# Editing an antibody Fv against a DUF1292 domain-containing protein

Target, a DUF1292 domain-containing protein from Ezakiella (residues unprefixed): MPESLAVFNESGEATNYLVQARFDLNGQEYIAISSAEDLSDELLFLRVEIDGSGNTIYTEPFPMETRKLEEKYKSIKKLLN

Starting Fv (heavy chain H: and light chain L:, each numbered sequentially): VH: EVQLVESGGGLVQPGGSLRLSCAASGFDLEFFNMHWVRQAPGKGLEWVAYISDDGDSTSYADSVKGRFTISADTSKNTAYLQMNSLRAEDTAVYYCARLFFIVLGGLVDHYWGQGTLVTVSS VL: DIQMTQSPSSLSASVGDRVTITCRASQSNRDNLAWYQQKPGKAPKLLIYSTSNLASGVPSRFSGSRSGTDFTLTISSLQPEDFATYYCQQRFLYTVTFGQGTKVEIK

Predicted complex (target, then binder):
């Protein structure tokens, strides 16, 4: 079963994402996700962080990180294929 | 095709030093974090050290802090574990590993070396 | 700091038995727990990643699941080649933690 992540909007509706990759960039953990519910091949990247209570949270990367994340993902994908 | 090969293990006296090497092939070390994991004879797995893909972040188990140093040389595609002030309880098989982090279309990326034995004894 | 409490420490079972091994994590919100199989004299082999996903080449009799802080490895019908020691593993920040291990012996 593929790893999935539910993201809730303000009205409590969930959009399900498939975790396509989990990897590090410069020591920080990230996931690459895509919608489970539409046909888009668009990938989104989220930082994986631990809050003060020890819970895993997912946050939006800084804009400067996005280009590096795309480059890292492409490099890893090439190396694994 | 992907391989991790540990070397540098052997017999050393308490208080001595030893440097382990982990030669990587089939991939570029600079794209992955690396770990050392040890296993004392007849015992369980114990994580020892971590180095980030860029080499700037390191982390150590409390049992080895201040005595062991993990490093990487991307030009030689090799990671290292420098072990100082060795003790009898450091006796173990030492593995280098890329621990699980990459899931891509159902492709799982993890690799362990075959290990190198370190014996600390008079 | 994640503490992993793995149980049982050992078990004996017959070929064909259903075997269940549990790992309790001190923190419950991560779906990144892995299960490893280790045979004597060999490096650990990944069985399950991200709590419930089978690694490539792993027989379908192996499965992983989660209920709260309890993670479970199940072997639905034990085979002679499944005699081994099993470890759970989780990453927390910059550290990795292994469970204590479960030795599975075939009667």
């Amino acid at each position: 079963m593929p790893e999935s992540l539910a993201v809730f909007n303000e009205s409590g509706e969930a959009t399900n994402y498939l975790v396509q990759a989990r990897f590090d960039l410069n020591g920080q953990e990230y996931i690459a996700i895509s919608s489970a519910e539409d046909l888009s091949d668009e990938l989104l990247f989220l930082r994986v962080e631990i809050d003060g209570s020890g819970n895993t949270i997912y946050t939006e990367p800084f804009p400067m990180e996005t280009r590096k994340l795309e480059e890292k993902y492409k490099s890893i994908k090439k190396l694994l294929n | 095709e992907v391989q991790l090969v540990e070397s540098g293990g052997g017999l050393v006296q308490p208080g001595g030093s030893l440097r382990l090497s982990c030669a990587a092939s089939g991939f570029d070390l600079e794209f992955f974090n690396m770990h050392w994991v040890r296993q004392a004879p007849g015992k369980g797995l114990e994580w020892v050290a971590y180095i980030s893909d860029d080499g700037d972040s390191t982390s150590y188990a409390d049992s080895v802090k201040g005595r062991f140093t993990i490093s990487a040389d991307t030009s030689k595609n090799t990671a290292y574990l420098q072990m100082n002030s060795l003790r009898a309880e450091d006796t173990a098989v030492y593995y280098c590993a890329r621990l699980f982090f990459i899931v891509l279309g159902g492709l799982v990326d993890h690799y362990w070396g075959q290990g190198t034995l370190v014996t600390v004894s008079s | 700091d994640i503490q992993m409490t793995q149980s049982p420490s050992s078990l004996s079972a017959s070929v064909g038995d259903r075997v269940t091994i549990t790992c309790r994590a001190s923190q419950s919100n991560r779906d990144n727990l892995a299960w490893y199989q280790q045979k004597p004299g060999k490096a650990p082999k990944l069985l399950i990643y991200s709590t419930s996903n089978l690694a490539s080449g792993v027989p379908s009799r192996f499965s992983g699941s989660r209920s709260g802080t309890d993670f479970t490895l199940t072997i639905s019908s034990l085979q002679p080649e499944d005699f081994a020691t099993y470890y759970c593993q989780q990453r927390f920040l910059y550290t990795v933690t292994f469970g204590q291990g479960t030795k599975v012996e075939i009667k």

All structures and binding effects described here are computed predictions, not measurements.

Variant 1. H:F101K swaps an aromatic ring in CDR-H3 for a positive charge. The starting design, the first incumbent, has no reliable pose, so the contacts of H:Phe101 are unknown. The variant ranks worse. Its pose is also uncertain, leaving no contacts to explain the result.

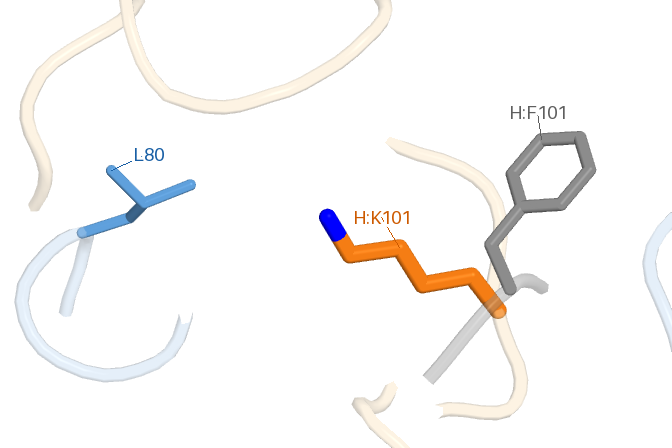
H:F101K near target Leu80, with the old binder laid onto the new pose, the old side chain gray, the new one orange and target residues blue. Each close-up shows one of several predicted models, with close polar atoms joined by dashes; some don't hold up in repeat predictions, and the text doesn't count them.

Variant 2. H:L104F puts a larger, flatter hydrophobe in CDR-H3, where H:Leu104 has no assignable partners. Predicted binding is about the same, and the incumbent stays. The ring alone does not settle the pose.

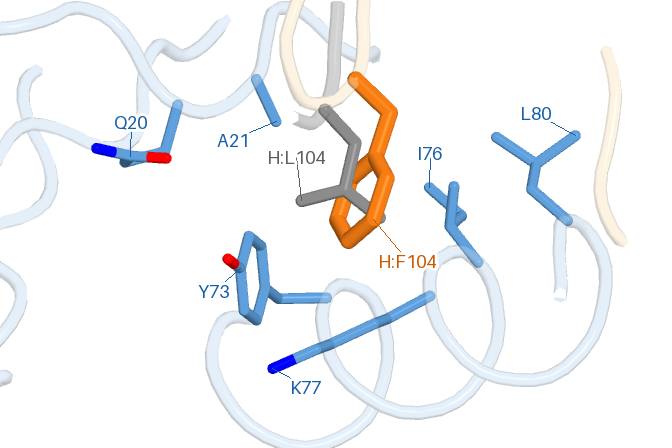
H:L104F with target Ala21, Tyr73, Ile76, Lys77 and Leu80.

Variant 3. H:G105L adds a branched side chain at a CDR-H3 glycine whose contacts are likewise unknown. The edit is predicted to diminish binding and is dropped. Leucine may fit this part of the loop poorly, but no dependable pose supports that guess.

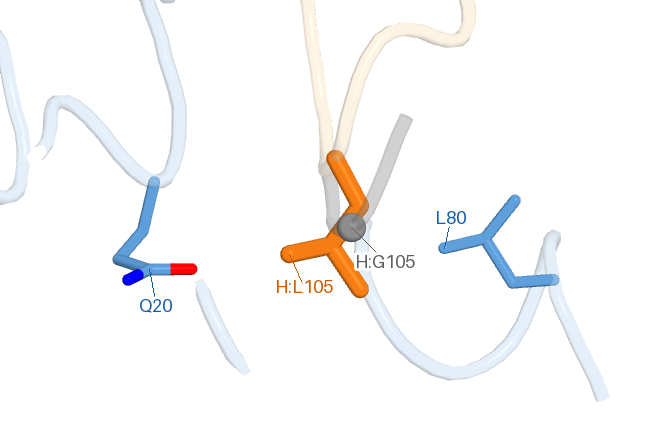
H:G105L with target Gln20 and Leu80.

Variant 4. H:D109S removes a negative charge late in CDR-H3, again at a residue without known partners. This variant is expected to be a weaker binder, so H:Asp109 stays. The pose remains unresolved, as does the cause.

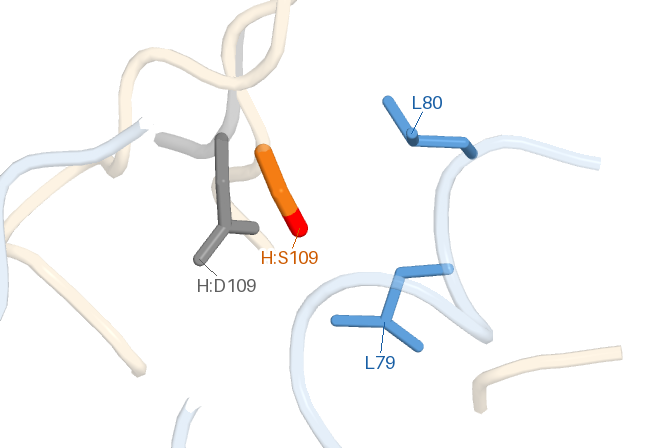
H:D109S with target Leu79 and Leu80.

Variant 5. H:L104F returns alongside H:L107Q in CDR-H3 and L:L93W in CDR-L3, replacing three leucines of unknown contacts. The variant ranks better and becomes the incumbent, now with a defined pose. H:Phe104 rests against Tyr73, Ile76 and Lys77, while H:Gln107 grazes Leu80 and L:Trp93 brushes Ile50. An aromatic ring plausibly suits that patch, including the hydrocarbon stem of the lysine. Yet H:L104F alone changed little, so the gain probably needs at least one of the other edits.

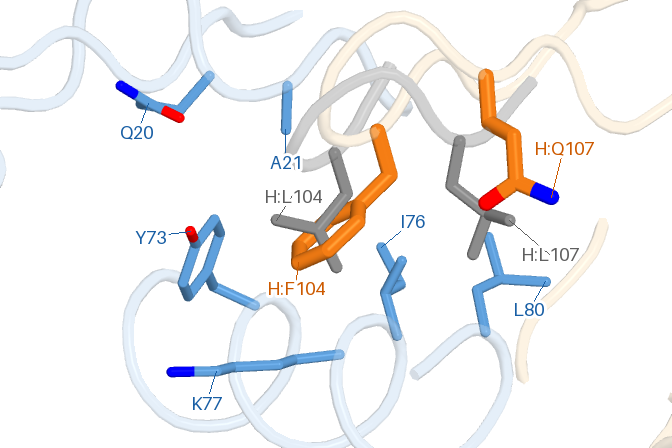
H:L104F and H:L107Q with target Tyr73, Ile76, Lys77 and Leu80.

Variant 6. H:F31T, H:F32V and H:F100H replace three phenylalanines. In CDR-H1, H:Phe31 lies against Lys72 and Ser75, its backbone hydrogen-bonding to Lys72, and H:Phe32 meets Leu79. In CDR-H3, H:Phe100 just reaches Asp24. Predicted binding is much weaker, and the edits are discarded. The pose becomes uncertain. Smaller CDR-H1 side chains probably cover the target helix less well, though the three effects cannot be separated.

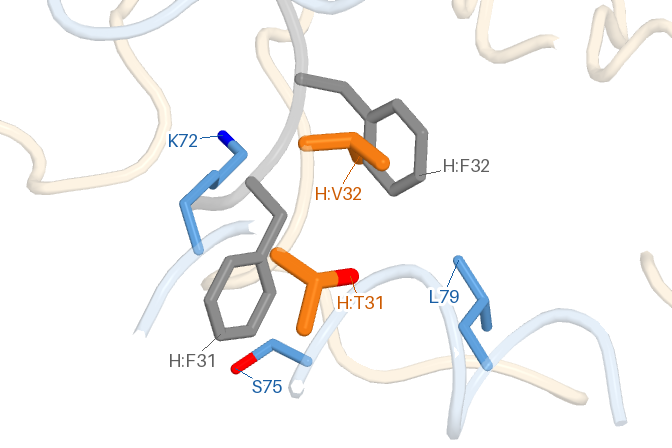
H:F31T and H:F32V with target Lys72, Ser75 and Leu79.

Variant 7. H:F31E places an acid where the ring contacts Lys72 and Ser75. It ranks worse than the incumbent. No reliable pose remains. A nearby lysine might seem to invite glutamate, but this position appears to benefit more from broad nonpolar contact, which threonine would also fail to supply.

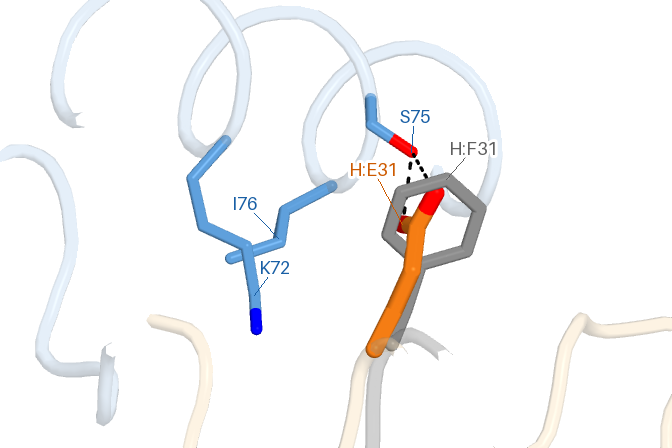
H:F31E with target Lys72, Ser75 and Ile76.

Variant 8. H:D53S in CDR-H2 is paired with L:F92L in CDR-L3. H:Asp53 forms a salt bridge with Lys72, touches Leu25 and hydrogen-bonds to the backbone of Asn26 and Gly27, while L:Phe92 leans on Ile50. The pair is expected to make a far weaker binder and is not kept. The model no longer places the Fv with confidence. Loss of the charge, the ring or both could be responsible.

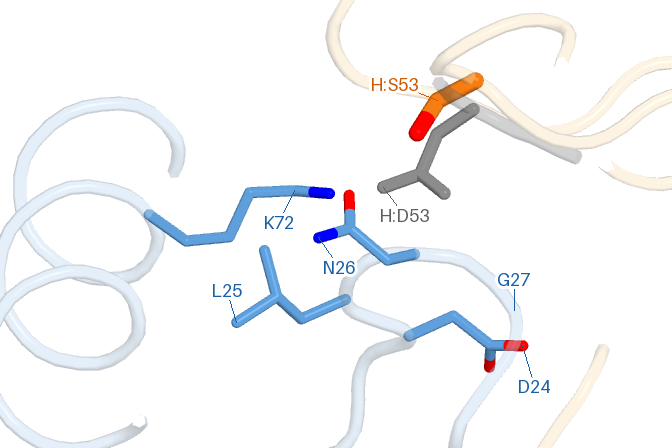
H:D53S with target Leu25, Asn26, Gly27 and Lys72, the variant laid onto the earlier pose.

Variant 9. H:D53A cuts the same aspartate, which links Lys72 to the Asn26–Gly27 loop, down to a methyl group. Predicted binding is weaker, and the incumbent holds. The pose is unresolved. Alanine can form neither a salt bridge nor side-chain hydrogen bonds, a likely reason for the decline.

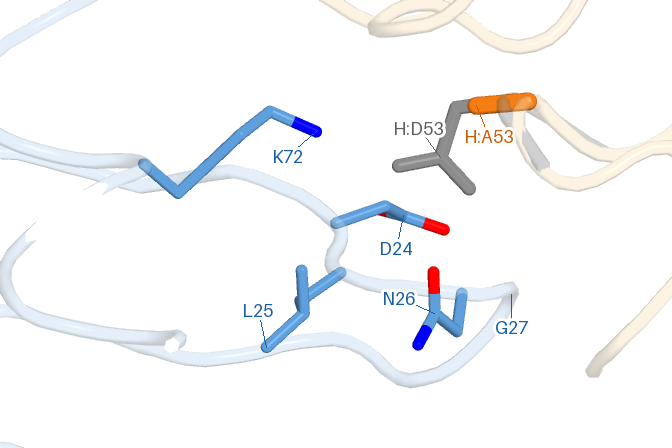
H:D53A with target Asn26, Gly27 and Lys72, the variant laid onto the earlier pose.

Variant 10. H:D53S now comes alone, offering a hydroxyl in place of the carboxylate that meets Lys72 and the loop backbone. This variant ranks worse and is set aside. With the pose again uncertain, a short, neutral polar group seems no substitute for the acid. The steeper fall in variant 8 suggests that L:F92L carried its own cost there.

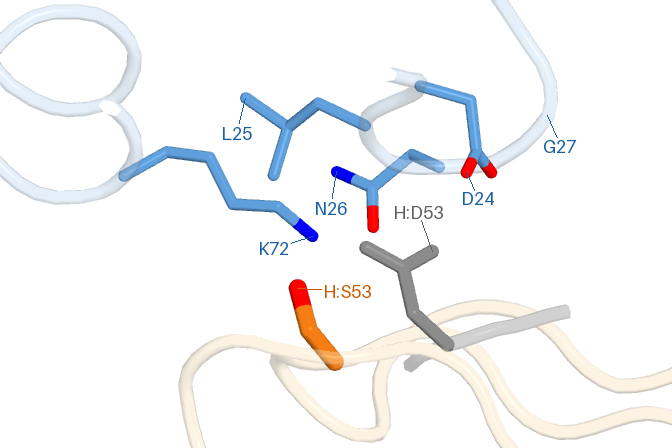
H:D53S with target Leu25, Asn26, Gly27 and Lys72.

Variant 11. H:F100I, H:F104I and H:G105K all alter CDR-H3. H:Phe100 skims Asp24, H:Phe104 covers Tyr73, Ile76 and Lys77, and H:Gly105 shares a backbone hydrogen bond with Gln20. Together the edits are predicted to diminish binding, so none is retained. No trustworthy pose emerges. Isoleucine may cover less surface than the rings, or lysine may fit poorly at H:105, as leucine perhaps did.

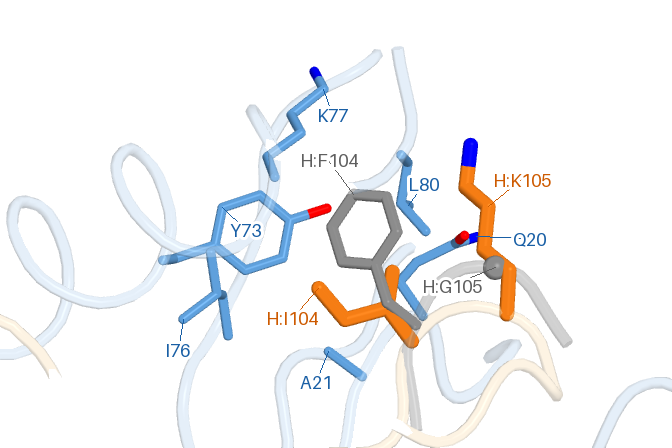
H:F104I and H:G105K with target Gln20, Tyr73, Ile76 and Lys77.

Variant 12. L:N29S and L:D31Y in CDR-L1 accompany L:F92L. L:Asn29 lightly touches Gly54, L:Asp31 has no consistent partner, and L:Phe92 contacts Ile50. The result is expected to be a weaker binder, leaving the incumbent unchanged. Its pose is uncertain. Both variants containing L:F92L have lost ground, which hints that the ring matters, but neither isolates it.

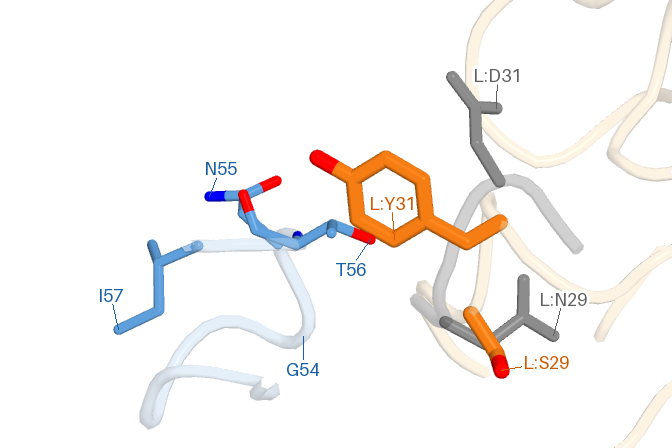
L:D31Y and L:N29S with target Gly54, Asn55, Thr56 and Ile57, the variant laid onto the earlier pose.

Variant 13. H:Y50S shrinks a CDR-H2 tyrosine that makes only glancing contact with Gly27. The variant ranks far worse and is dropped. The defined pose disappears, an effect that so slight a contact does not explain. The tyrosine may instead support neighbouring binder loops.

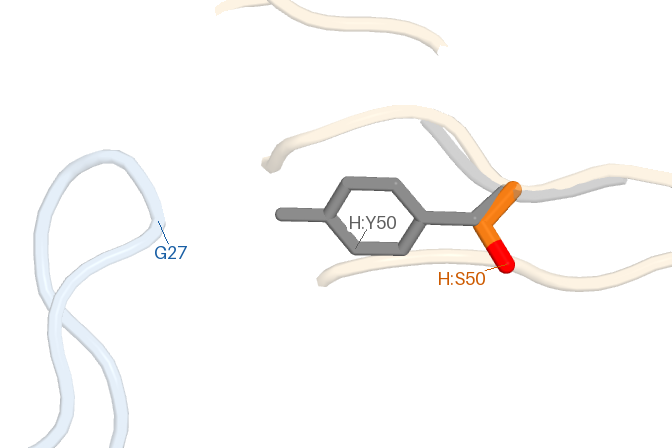
H:Y50S with target Gly27, the variant laid onto the earlier pose.

Variant 14. H:N33S shortens a CDR-H1 residue that presses against Asp24 and hydrogen-bonds to it. Predicted binding is much stronger, and this becomes the incumbent. H:Ser33 hardly reaches Asp24, but H:Phe100 now settles against that residue and H:Asp54 gains a hydrogen bond to Asn26. Lost are the hydrogen bonds from H:Asp53 to Gly27 and from H:Gly105 to Gln20, and a salt bridge between L:Arg91 and Asp24. H:Asp53 also comes close to the like-charged Asp24. The smaller residue may let its neighbours seat better, although these mixed changes do not fully explain so large a gain.

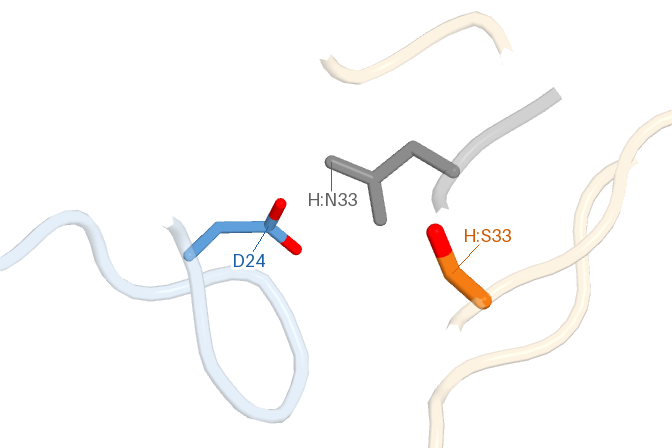
H:N33S with target Asp24.

Variant 15. H:S52A removes a CDR-H2 hydroxyl beside Asn26, and H:F104L restores leucine where the ring now touches Tyr73, Ile76, Lys77, Leu80 and Asn81. The pair ranks worse and is not carried forward. H:Ala52 only brushes Asn26 and Gly27, and H:Leu104 keeps the ring's partners except Asn81. H:Gly105 regains its backbone bond to Gln20, but H:Asp54 loses its hydrogen bond to Asn26. Looser contact at either site could account for the decline.

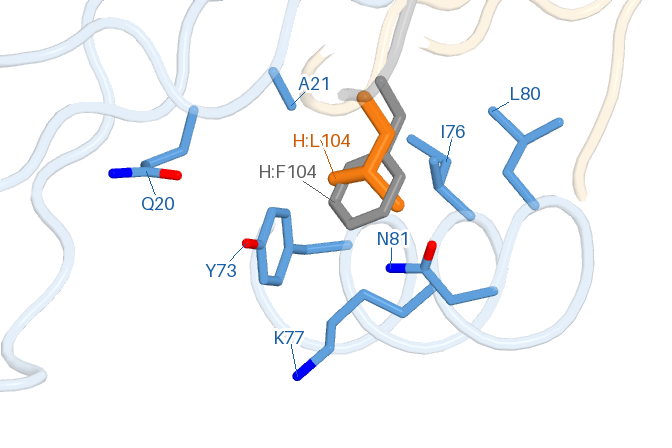
H:F104L with target Tyr73, Ile76, Lys77, Leu80 and Asn81.

Variant 16. H:D53E lengthens the acid that touches Leu25, bonds to the Asn26 backbone and pairs with Lys72 while lying near Asp24. H:G105P stiffens CDR-H3 at a glycine that only grazes Gln20. The edits are predicted to boost binding, and both are kept. H:Glu53 retains the salt bridge and loop contacts, adds a hydrogen bond from its own backbone to Asn26, and no longer crowds Asp24. H:Pro105 sits against Gln20. Nearby, H:Phe32 gains Ile76, H:Gln107 bonds to the Leu79 backbone, and H:Phe104 trades Tyr73 and Asn81 for Ala21, while H:Asp109 loses Leu80. Reduced charge repulsion and a more rigid loop may both help, but neither edit is tested alone.

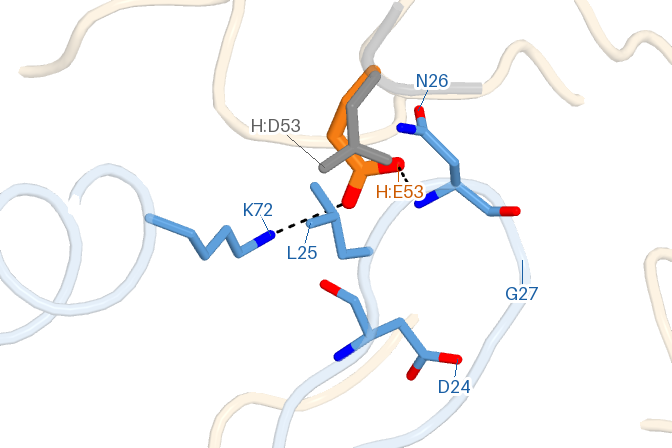
H:D53E with target Asp24, Leu25, Asn26 and Lys72.

The best design overall is variant 16, which carries H:N33S, H:D53E, H:L104F, H:G105P, H:L107Q and L:L93W. It ranks far better than the start, and its predicted interface is confident.

Final Fv: VH: EVQLVESGGGLVQPGGSLRLSCAASGFDLEFFSMHWVRQAPGKGLEWVAYISEDGDSTSYADSVKGRFTISADTSKNTAYLQMNSLRAEDTAVYYCARLFFIVFPGQVDHYWGQGTLVTVSS VL: DIQMTQSPSSLSASVGDRVTITCRASQSNRDNLAWYQQKPGKAPKLLIYSTSNLASGVPSRFSGSRSGTDFTLTISSLQPEDFATYYCQQRFWYTVTFGQGTKVEIK

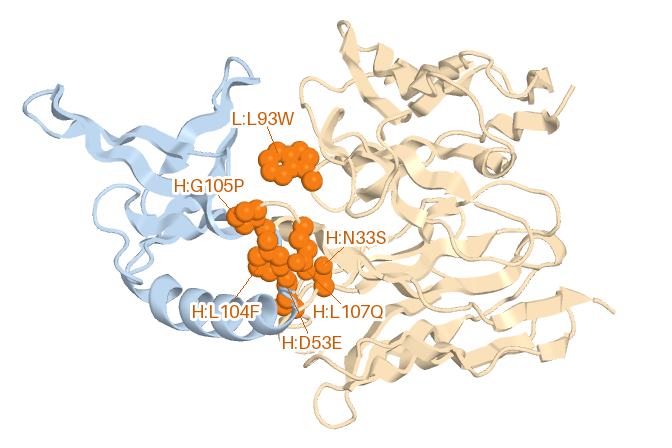
The final complex, with the target pale blue, the binder pale orange and side chains that differ from the start as orange spheres.

The predictions favor nonpolar cover along the target's helical face from Glu71 to Leu79 and onward to Leu80. Phenylalanines at H:31, H:32 and H:104 supply much of it, with H:Ile102 spanning Phe23 and Ile76. Along the neighbouring strand, the backbone of H:Val103 pairs with Arg22 and a compact H:Pro105 meets Gln20. H:Gln107 offers a polar group to the backbone of Leu79 and Asn81.

Around Asp24 and the Asn26 loop, the models favor an acid at H:53 that reaches Lys72, a hydrogen-bonding H:Asp54, a small serine at H:33 and a ring at H:100. The light chain adds complementary charges, with L:Arg30 meeting Glu29 and L:Arg91 again paired with Asp24 in the final model.

The predictions argue against neutralizing H:53 or H:109, putting an acid at H:31 or lysine at H:101, and placing leucine at H:105. They also discourage trimming aromatic residues, including H:Tyr50, whose direct contact with the target looks minor.